# Side-chain requirements of a minibinder directed at a STAS domain

The target was a STAS domain-containing protein from Actinomycetota. Its binding site comprised an exposed strand, the neighbouring helices and a proline-rich tail, and mixed arginines with hydrophobic side chains.

Target sequence: MTSPVRACTSEPNGLDVAVQEDIVVLTLRGHLDAAVGDAVAAATEQAVTQQARRLDIDLREVSSFTVEGAAALRTCRSRAAGLREGLHYRTGRGPGRNALLAAYPPAAPEG

Starting minibinder, 71 residues: QFEIELAANISTYSPEQKQAWMQEMKAEMIDLMEYNNGGTVPADLLPPRTPEEYVEEYRELMAKYRERKAQ

Predicted starting complex, target first:
Amino acid sequence: MTSPVRACTSEPNGLDVAVQEDIVVLTLRGHLDAAVGDAVAAATEQAVTQQARRLDIDLREVSSFTVEGAAALRTCRSRAAGLREGLHYRTGRGPGRNALLAAYPPAAPEG
Amino acid sequence: QFEIELAANISTYSPEQKQAWMQEMKAEMIDLMEYNNGGTVPADLLPPRTPEEYVEEYRELMAKYRERKAQ
């Protein structure tokens, strides 16, 4: 990586934080578990405190996930809802996309 | 892989069949949203909807996809 944007923090748990203009980009790499989910939640709070325009979660480098890690992706939506443009995901077609599907399951079918 | 078979009568599906259909529909819609939106999926488009609403949104997303693909 030779062209970093203004990054305030760099998380060691497979999470990189970058700022591209007004957008905070969280890049997840490797295994998305509860510990990484906690780091994502903390970075989301920092993005809200900094009043970023939008939060992006980049899932294209995720290789595997737990249920708890995937759930953190949805939890970040409510925290980021106050940002002007909210939360966006960069999914690709690998395991990160599957983590997003797990984060947003269908409504419970009680019919 | 952006094509999904629209069910003619979803009301006859079991709860498990409806859930599987909705997951498959959502997966295809995520792919279309990402393509149509230049690489990102707005999270506000991901909460669940009725099966009929999924069908309507899928048709709109697919129409945009086909238009972009033809250009």
């Amino acid at each position: 990586m030779t062209s970093p944007v203004r990054a305030c923090t760099s998380e060691p748990n497979g999470l990189d934080v970058a700022v591209q203009e007004d957008i905070v980009v969280l890049t997840l790499r490797g295994h998305l578990d509860a510990a990484v989910g906690d780091a994502v939640a903390a970075a989301t709070e920092q993005a809200v405190t900094q009043q970023a325009r939008r939060l992006d979660i980049d899932l294209r480098e995720v290789s595997s996930f737990t249920v708890e890690g995937a759930a953190a992706l949805r939890t970040c939506r409510s925290r980021a809802a106050g940002l002007r443009e909210g939360l966006h995901y960069r999914t690709g077609r690998g395991p990160g996309r599957n983590a997003l599907l797990a984060a947003y399951p269908p409504a419970a079918p009680e019919g | 892989q952006f094509e999904i078979e629209l069910a003619a009568n979803i009301s006859t599906y079991s709860p498990e069949q409806k859930q599987a259909w909705m997951q498959e529909m959502k997966a295809e819609m995520i792919d279309l949203m990402e393509y149509n939106n230049g690489g990102t999926v707005p999270a506000d488009l991901l909460p669940p909807r009725t099966p009929e609403e999924y069908v309507e949104e899928y048709r709109e997303l697919m129409a945009k996809y086909r238009e972009r693909k033809a250009q």

The binder laid its first helix against the target around Arg97 and Leu101, and ran the following loop alongside the target strand containing Leu87 to Arg90. Each mutant was made from, and compared with, the best binder so far, termed the working design. All structures and outcomes were computed, so the verdicts reflect predicted interface scores rather than measured affinities.

## 1. T40A

Thr40, in the binder's loop, hydrogen-bonded to target His88 and packed against His88 and Arg90. With alanine in its place, predicted binding was weaker. Ala40 only grazed the strand, suggesting that threonine's hydroxyl and extra bulk helped secure the loop there.

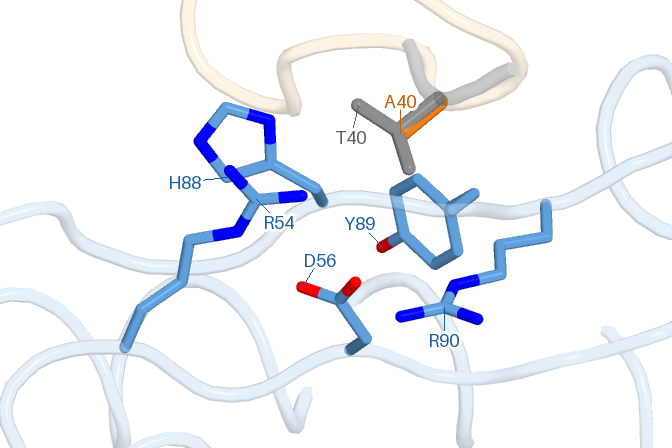
T40A beside target His88, Tyr89 and Arg90, with the old side chain gray, the new one orange and target residues blue. In every panel, a dashed line is a polar contact in that particular model; the text counts only contacts that most of the models share.

## 2. P15L and D31I

Both mutations lay in the first helix, where Pro15 brushed target Pro109 and Asp31 formed salt bridges with target Arg93 and Arg97. Predicted binding was essentially unchanged, and neither was kept. Leu15 packed on Pro109 and Ile31 on both arginines, so added nonpolar contact may have offset the lost charge pairs.

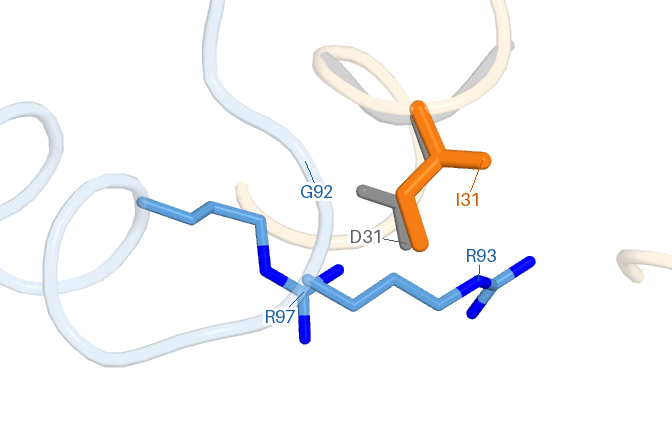
D31I with target Gly92, Arg93 and Arg97.

## 3. E28Q

Glu28, on the first helix, had no persistent target contact. Replacing it with glutamine left predicted affinity about the same, and the working design stood. Gln28 only skimmed target Arg97, consistent with a peripheral position where charge mattered little.

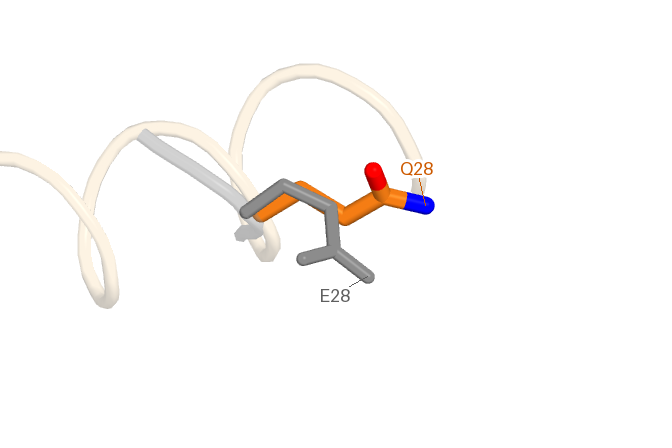
E28Q, with no target residue near enough to be drawn.

## 4. Q23R

Gln23 of the first helix rested against target Pro106. The arginine mutant had higher predicted affinity and became the working design. Arg23 made only faint contact with Pro106, while binder Lys26 gained packing on target Tyr104. That packing had also appeared in mutant 2 without net benefit, so the contacts did not readily explain the gain.

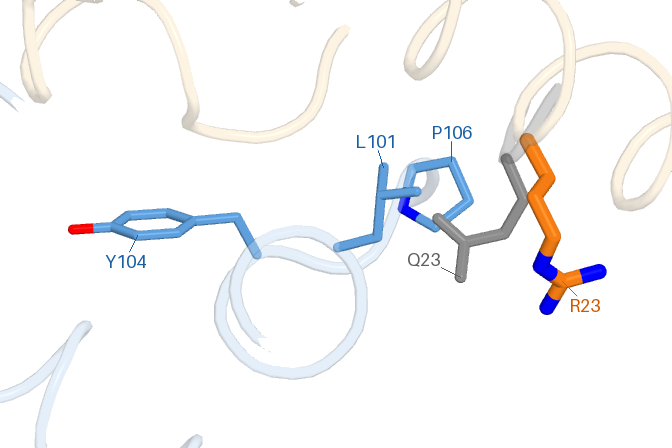
Q23R with target Leu101, Tyr104 and Pro106.

## 5. A27P and I30V

In the first helix, Ala27 lightly touched target Arg97 and Leu101, and Ile30 packed on target Thr91, Arg97 and Leu101. The double mutant was far inferior by the score, and no reliable bound arrangement emerged. Proline, lacking a backbone amide hydrogen, may have disrupted the helix, and valine offered less hydrophobic reach, but their effects could not be separated.

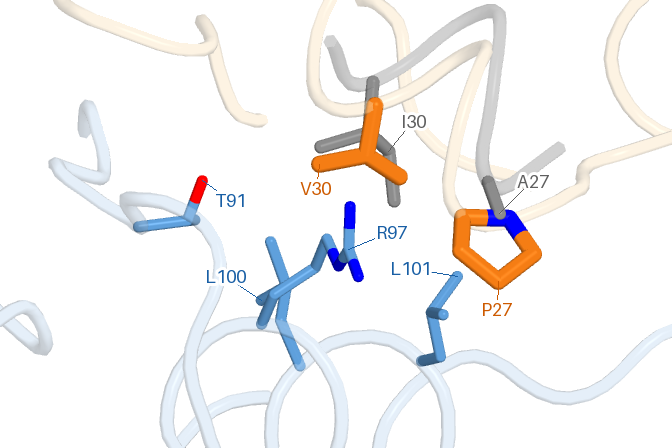
A27P and I30V with target Thr91, Arg97, Leu100 and Leu101.

## 6. L46M

Leu46, in the loop, sat against a hydrophobic patch of target Tyr89, Leu100 and Tyr104. Methionine here reduced predicted binding. It reached the same partners, but contacts shifted elsewhere, with binder Lys26, Ile30 and Tyr54 each losing some packing. Branched leucine probably fitted the patch better than a more flexible chain.

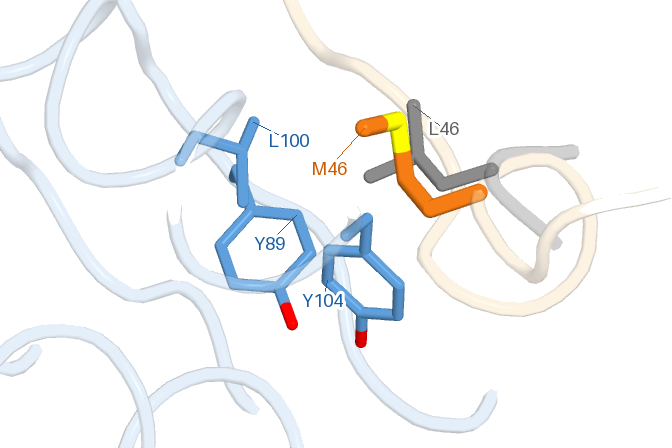
L46M with target Tyr89, Leu100 and Tyr104.

## 7. V41A

The loop residue Val41 paired with target Tyr89 through a backbone hydrogen bond. The alanine mutant was expected to be a weaker binder. The bond survived, yet Met22, Lys26 and Ile30 of the binder's helix lost packing contacts. Valine favors an extended backbone and may have helped position the loop relative to the helix.

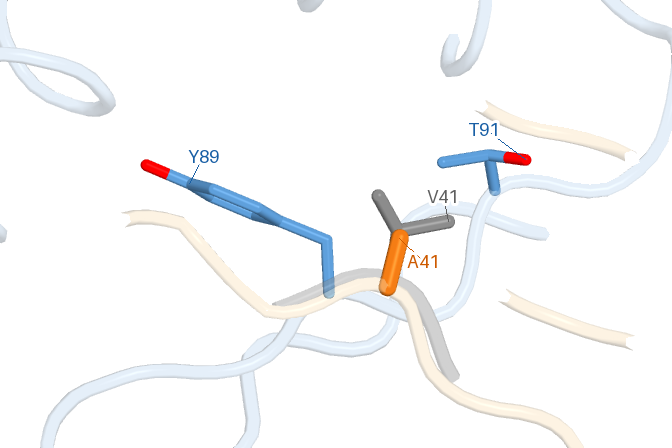
V41A with target Tyr89 and Thr91.

## 8. K26L

From the first helix, Lys26 packed on target Leu101, Tyr104 and Pro106 and hydrogen-bonded to the backbone of Tyr104 and Pro105. Predicted affinity was lower with leucine, which retained only the Leu101 contact. Lysine apparently did two jobs, supplying a long hydrocarbon stem for packing and an amino group for the tail's backbone carbonyls.

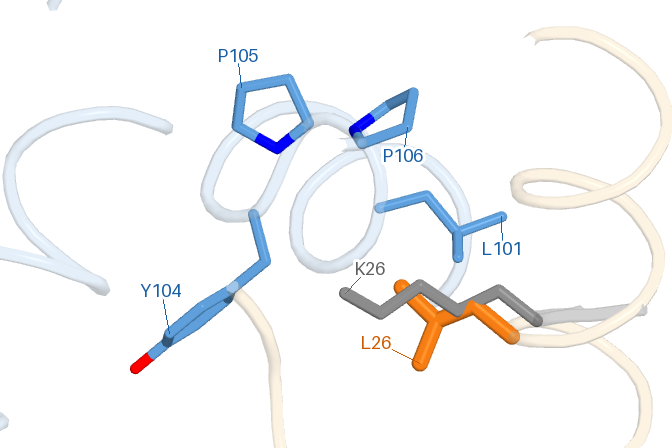
K26L with target Leu101, Tyr104, Pro105 and Pro106.

## 9. E34L and V41I

Glu34, late in the first helix, packed on and hydrogen-bonded to target Thr91, also bonding to the backbone of Thr91 and Gly92; Val41 paired with target Tyr89. Together the mutations weakened predicted binding. Ile41 preserved the backbone pairing, whereas Leu34 barely reached Tyr89 and Thr91. Loss of the glutamate's hydrogen bonds was the likelier cause, although isoleucine may have contributed.

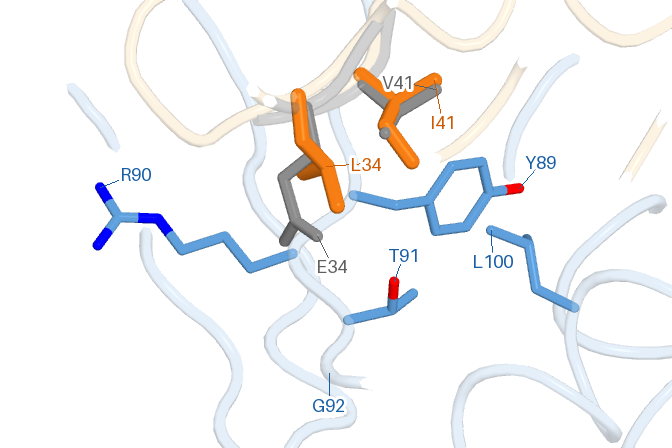
E34L and V41I with target Tyr89, Arg90, Thr91 and Gly92.

## 10. K26A

This mutation shortened Lys26, which spanned target Leu101 to Pro106 and bonded to the tail's backbone. The mutant was inferior by the score. Ala26 scarcely touched Leu101, and binder Glu34 lost part of its hold on target Thr91 and Gly92. As with leucine, the missing backbone hydrogen bonds offered a plausible explanation.

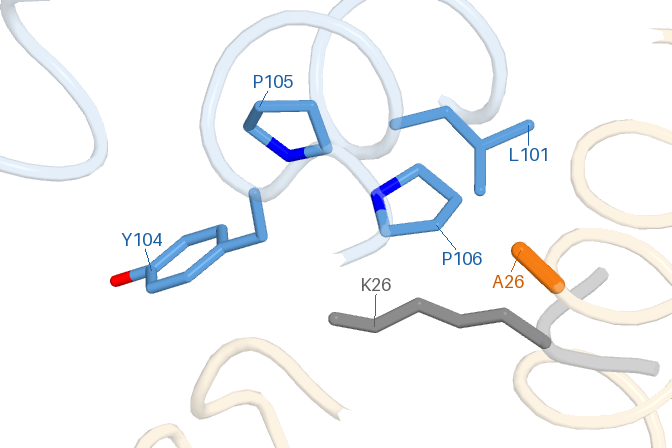
K26A with target Leu101, Tyr104, Pro105 and Pro106.

## 11. A27N and D31E

One helical turn apart, Ala27 grazed target Arg97 and Leu101, and Asp31 formed salt bridges with target Arg93 and Arg97. Predicted binding was stronger, and both mutations entered the working design. Asn27 hydrogen-bonded to Arg97 through side chain and backbone and packed on Leu101. Glu31 paired with Arg93, while binder Glu34 gained a salt bridge to Arg97. This richer polar network probably suited the arginines, though neither mutation could be credited alone.

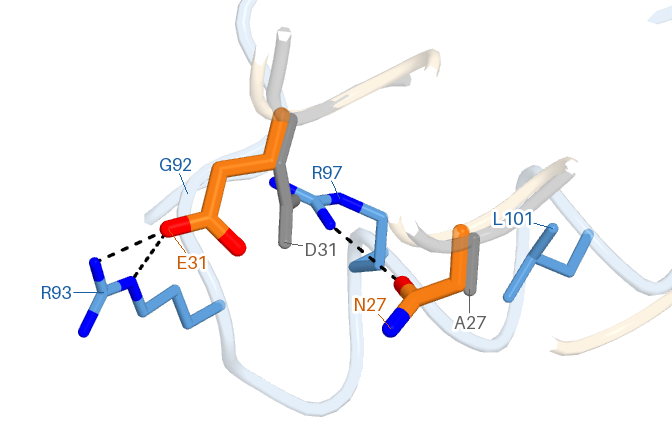
A27N and D31E with target Arg93, Arg97 and Leu101.

## 12. K26A

Alanine was tested again in the updated working design, where Lys26 packed on target Leu101 and Pro106 and bonded to the backbone of Tyr104 and Pro105. Predicted affinity was much lower. Ala26 kept only a trace of contact with Leu101, and binder Tyr54 lost its hydrogen bond to Pro106. The network around target Arg97 evidently could not replace this anchor on the tail.

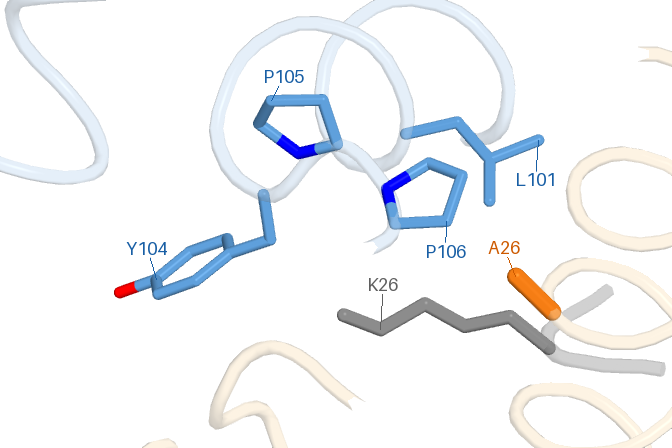
K26A in the updated design, with target Leu101, Tyr104, Pro105 and Pro106.

## 13. M22A and E34Y

On the first helix, Met22 packed against target Pro106, while Glu34 hydrogen-bonded to target Thr91 and paired with Arg97. This mutant was expected to be a far weaker binder. Ala22 still contacted Pro106, but Tyr34 merely brushed target Arg60, Arg90 and Thr91. A bulky neutral ring was probably a poor substitute for the carboxylate, though shortening Met22 may have added to the loss.

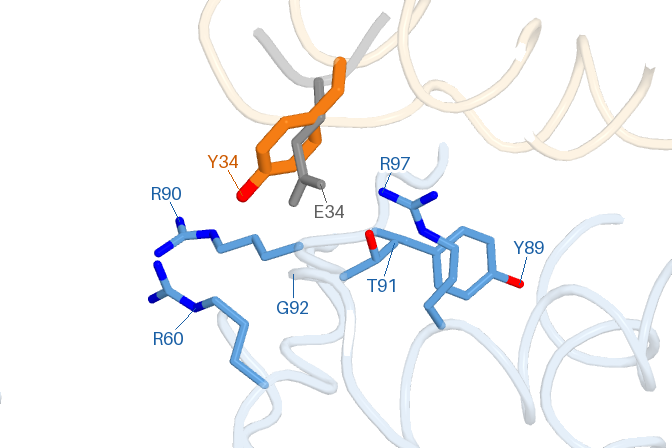
E34Y with target Arg60, Arg90, Thr91 and Arg97.

## 14. A43D and Y54F

Ala43, in the loop, nestled against target Arg77, Leu87 and Tyr89 and paired with the Leu87 backbone. Tyr54, in the second helix, packed on target Pro106 and hydrogen-bonded to its backbone. Predicted binding was sharply reduced. Asp43 gained a salt bridge to Arg77, but binder Asp44 lost its own, so the bridge had only changed hands. Phe54, lacking the hydroxyl, made no lasting target contact. Either change could have been responsible.

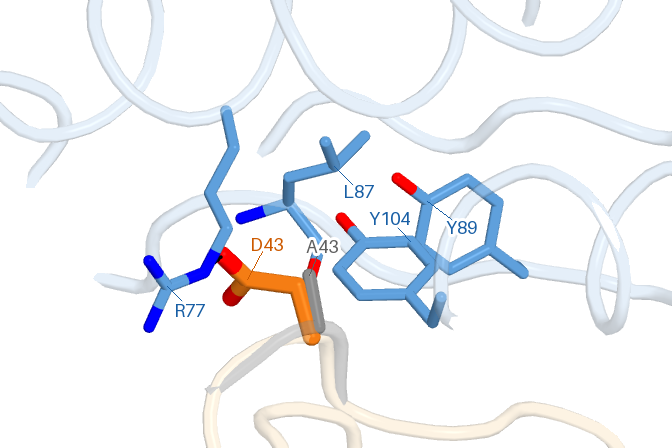
A43D with target Arg77, Leu87 and Tyr89.

## 15. A8K

Ala8 lay in a loop near the binder's amino terminus, without regular target contact. Lysine made no appreciable difference to predicted binding and was not retained. It too stayed clear of the target, which presumably explained the tolerance.

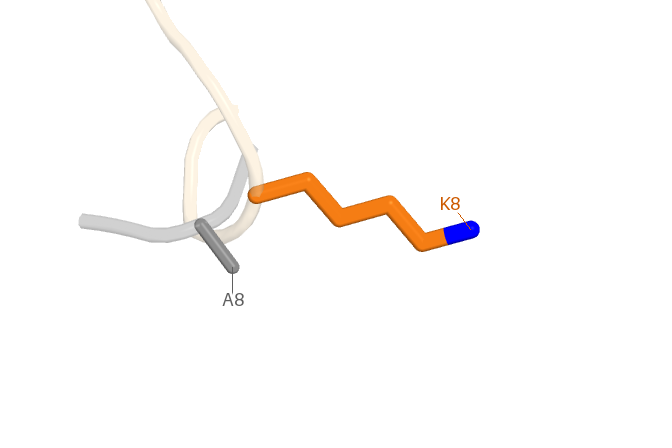
A8K, with no target residue within drawing range.

## 16. Q19L and E34K

In the first helix, Gln19 lightly touched target Pro106 and Ala107, and Glu34 engaged target Thr91 and Arg97. The pair of mutations lowered predicted affinity. Leu19 packed on target Pro106 and Pro109. Lys34 kept a hydrogen bond to the Thr91 backbone but brought positive charge close to Arg97, and this exchange of attraction for repulsion seemed the more probable cause.

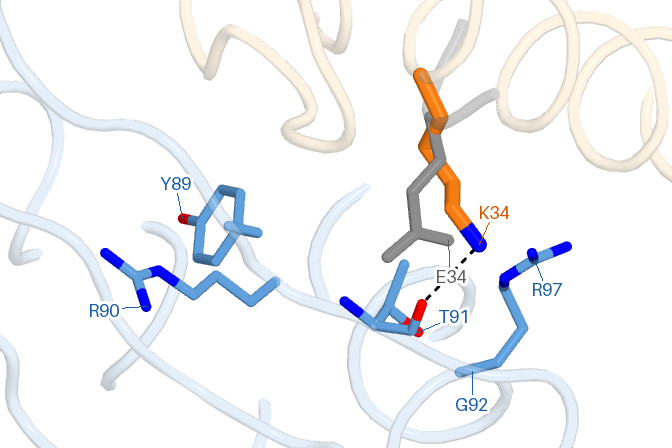
E34K with target Thr91, Gly92 and Arg97.

## 17. N37F and A43Y

Asn37, at the end of the first helix, skimmed target His88; Ala43 fitted against target Arg77, Leu87 and Tyr89. Predicted binding was much weaker. Phe37 found no steady partner. Tyr43 kept the backbone pairing and Arg77 contact but packed on target Ala81 and Gly86 instead of Tyr89, and binder Asp44 again lost its salt bridge. Position 43 may have needed a small residue, although it was never mutated alone.

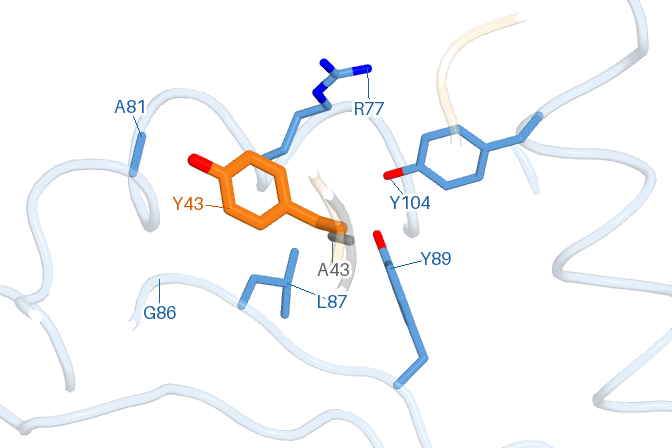
A43Y with target Arg77, Ala81, Gly86, Leu87 and Tyr89.

## 18. Q19L and P47R

Gln19 of the first helix grazed target Pro106 and Ala107, and Pro47 of the loop packed on target Arg77. The mutant was superior by the score and became the working design. Leu19 barely met the tail and Arg47 had no stable target contact, but binder Arg49 gained a backbone hydrogen bond with target Ala108. Removing proline may have freed the loop to follow the tail, though the gain belonged to the pair.

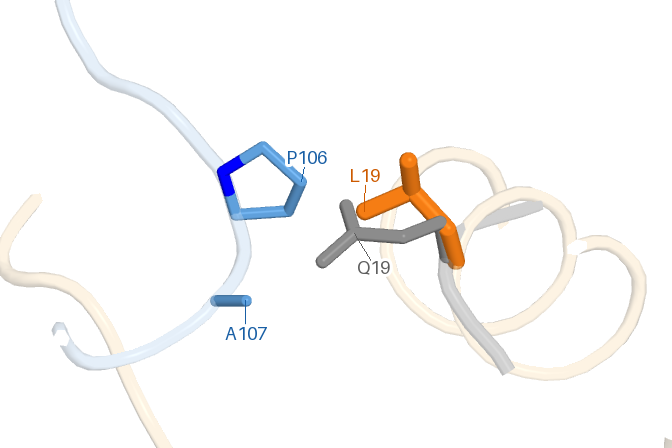
Q19L with target Pro106 and Ala107.

## 19. R23M and R49D

Arg23, on the first helix, brushed target Asn98, Leu101 and Pro106, while Arg49, in the loop, paired with the backbone of target Pro106 and Ala108. Predicted affinity fell steeply. Met23 packed on Pro106, but Asp49 lost both backbone bonds and only grazed target Ala107. Binder Lys26 also lost contacts with Pro105 and Pro106. A loosened hold on the tail was the likely reason, with neither mutation isolated.

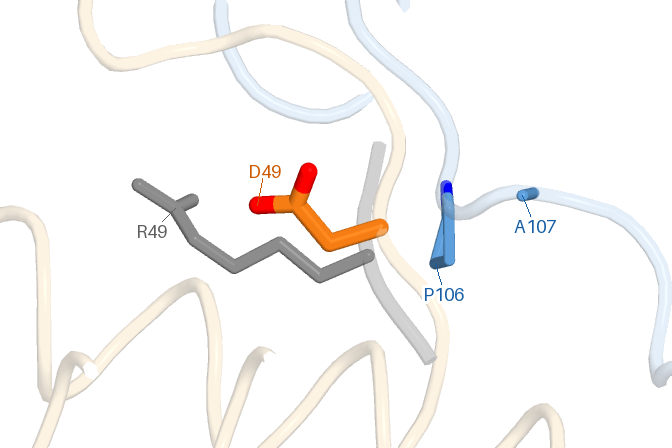
R49D with target Pro106 and Ala107.

## The final design and the target's preferences

The best design was mutant 18, carrying Q19L, Q23R, A27N, D31E and P47R. Its predicted binding was far stronger than that of the starting design, and its interface was modelled with confidence.

Final sequence: QFEIELAANISTYSPEQKLAWMREMKNEMIELMEYNNGGTVPADLLRPRTPEEYVEEYRELMAKYRERKAQ

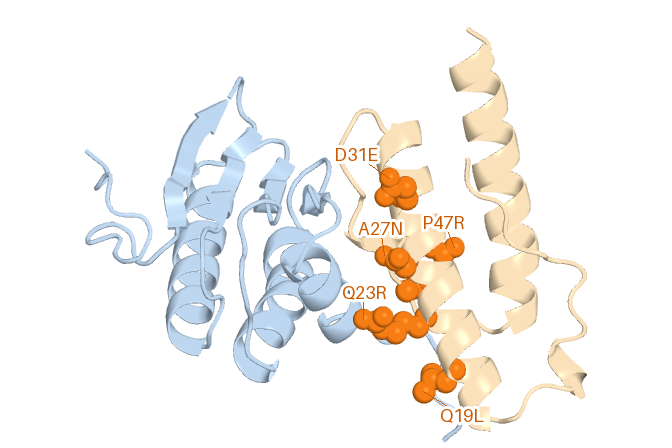
The final complex, with the target pale blue, the binder pale orange and side chains that differ from the start shown as orange spheres.

At the target's tail, the predictions favored binder Lys26, whose reach and hydrogen bonds neither leucine nor alanine replaced. Binder Tyr54 and the backbone of Arg49 supplied further bonds there. Around target Thr91, Arg93 and Arg97, they favored binder Asn27 with Glu31, an acidic residue at 34 and hydrophobic Ile30, although this evidence came from paired mutations and the charge at 31 appeared replaceable.

Along the target strand, the predictions favored Thr40 and Val41 in the binder's loop, followed by a small Ala43, an acidic Asp44 facing target Arg77, and a branched Leu46 on the hydrophobic patch. Arg23 and the Leu19–Arg47 pair improved predicted binding with little direct contact, whereas positions 8 and 28 tolerated the changes tried. The clearest thing to avoid was replacing Lys26. With less certainty, the predictions also disfavored proline at 27, nonacidic residues at 34, bulk or charge at 43, loss of the Tyr54 hydroxyl and aspartate at 49.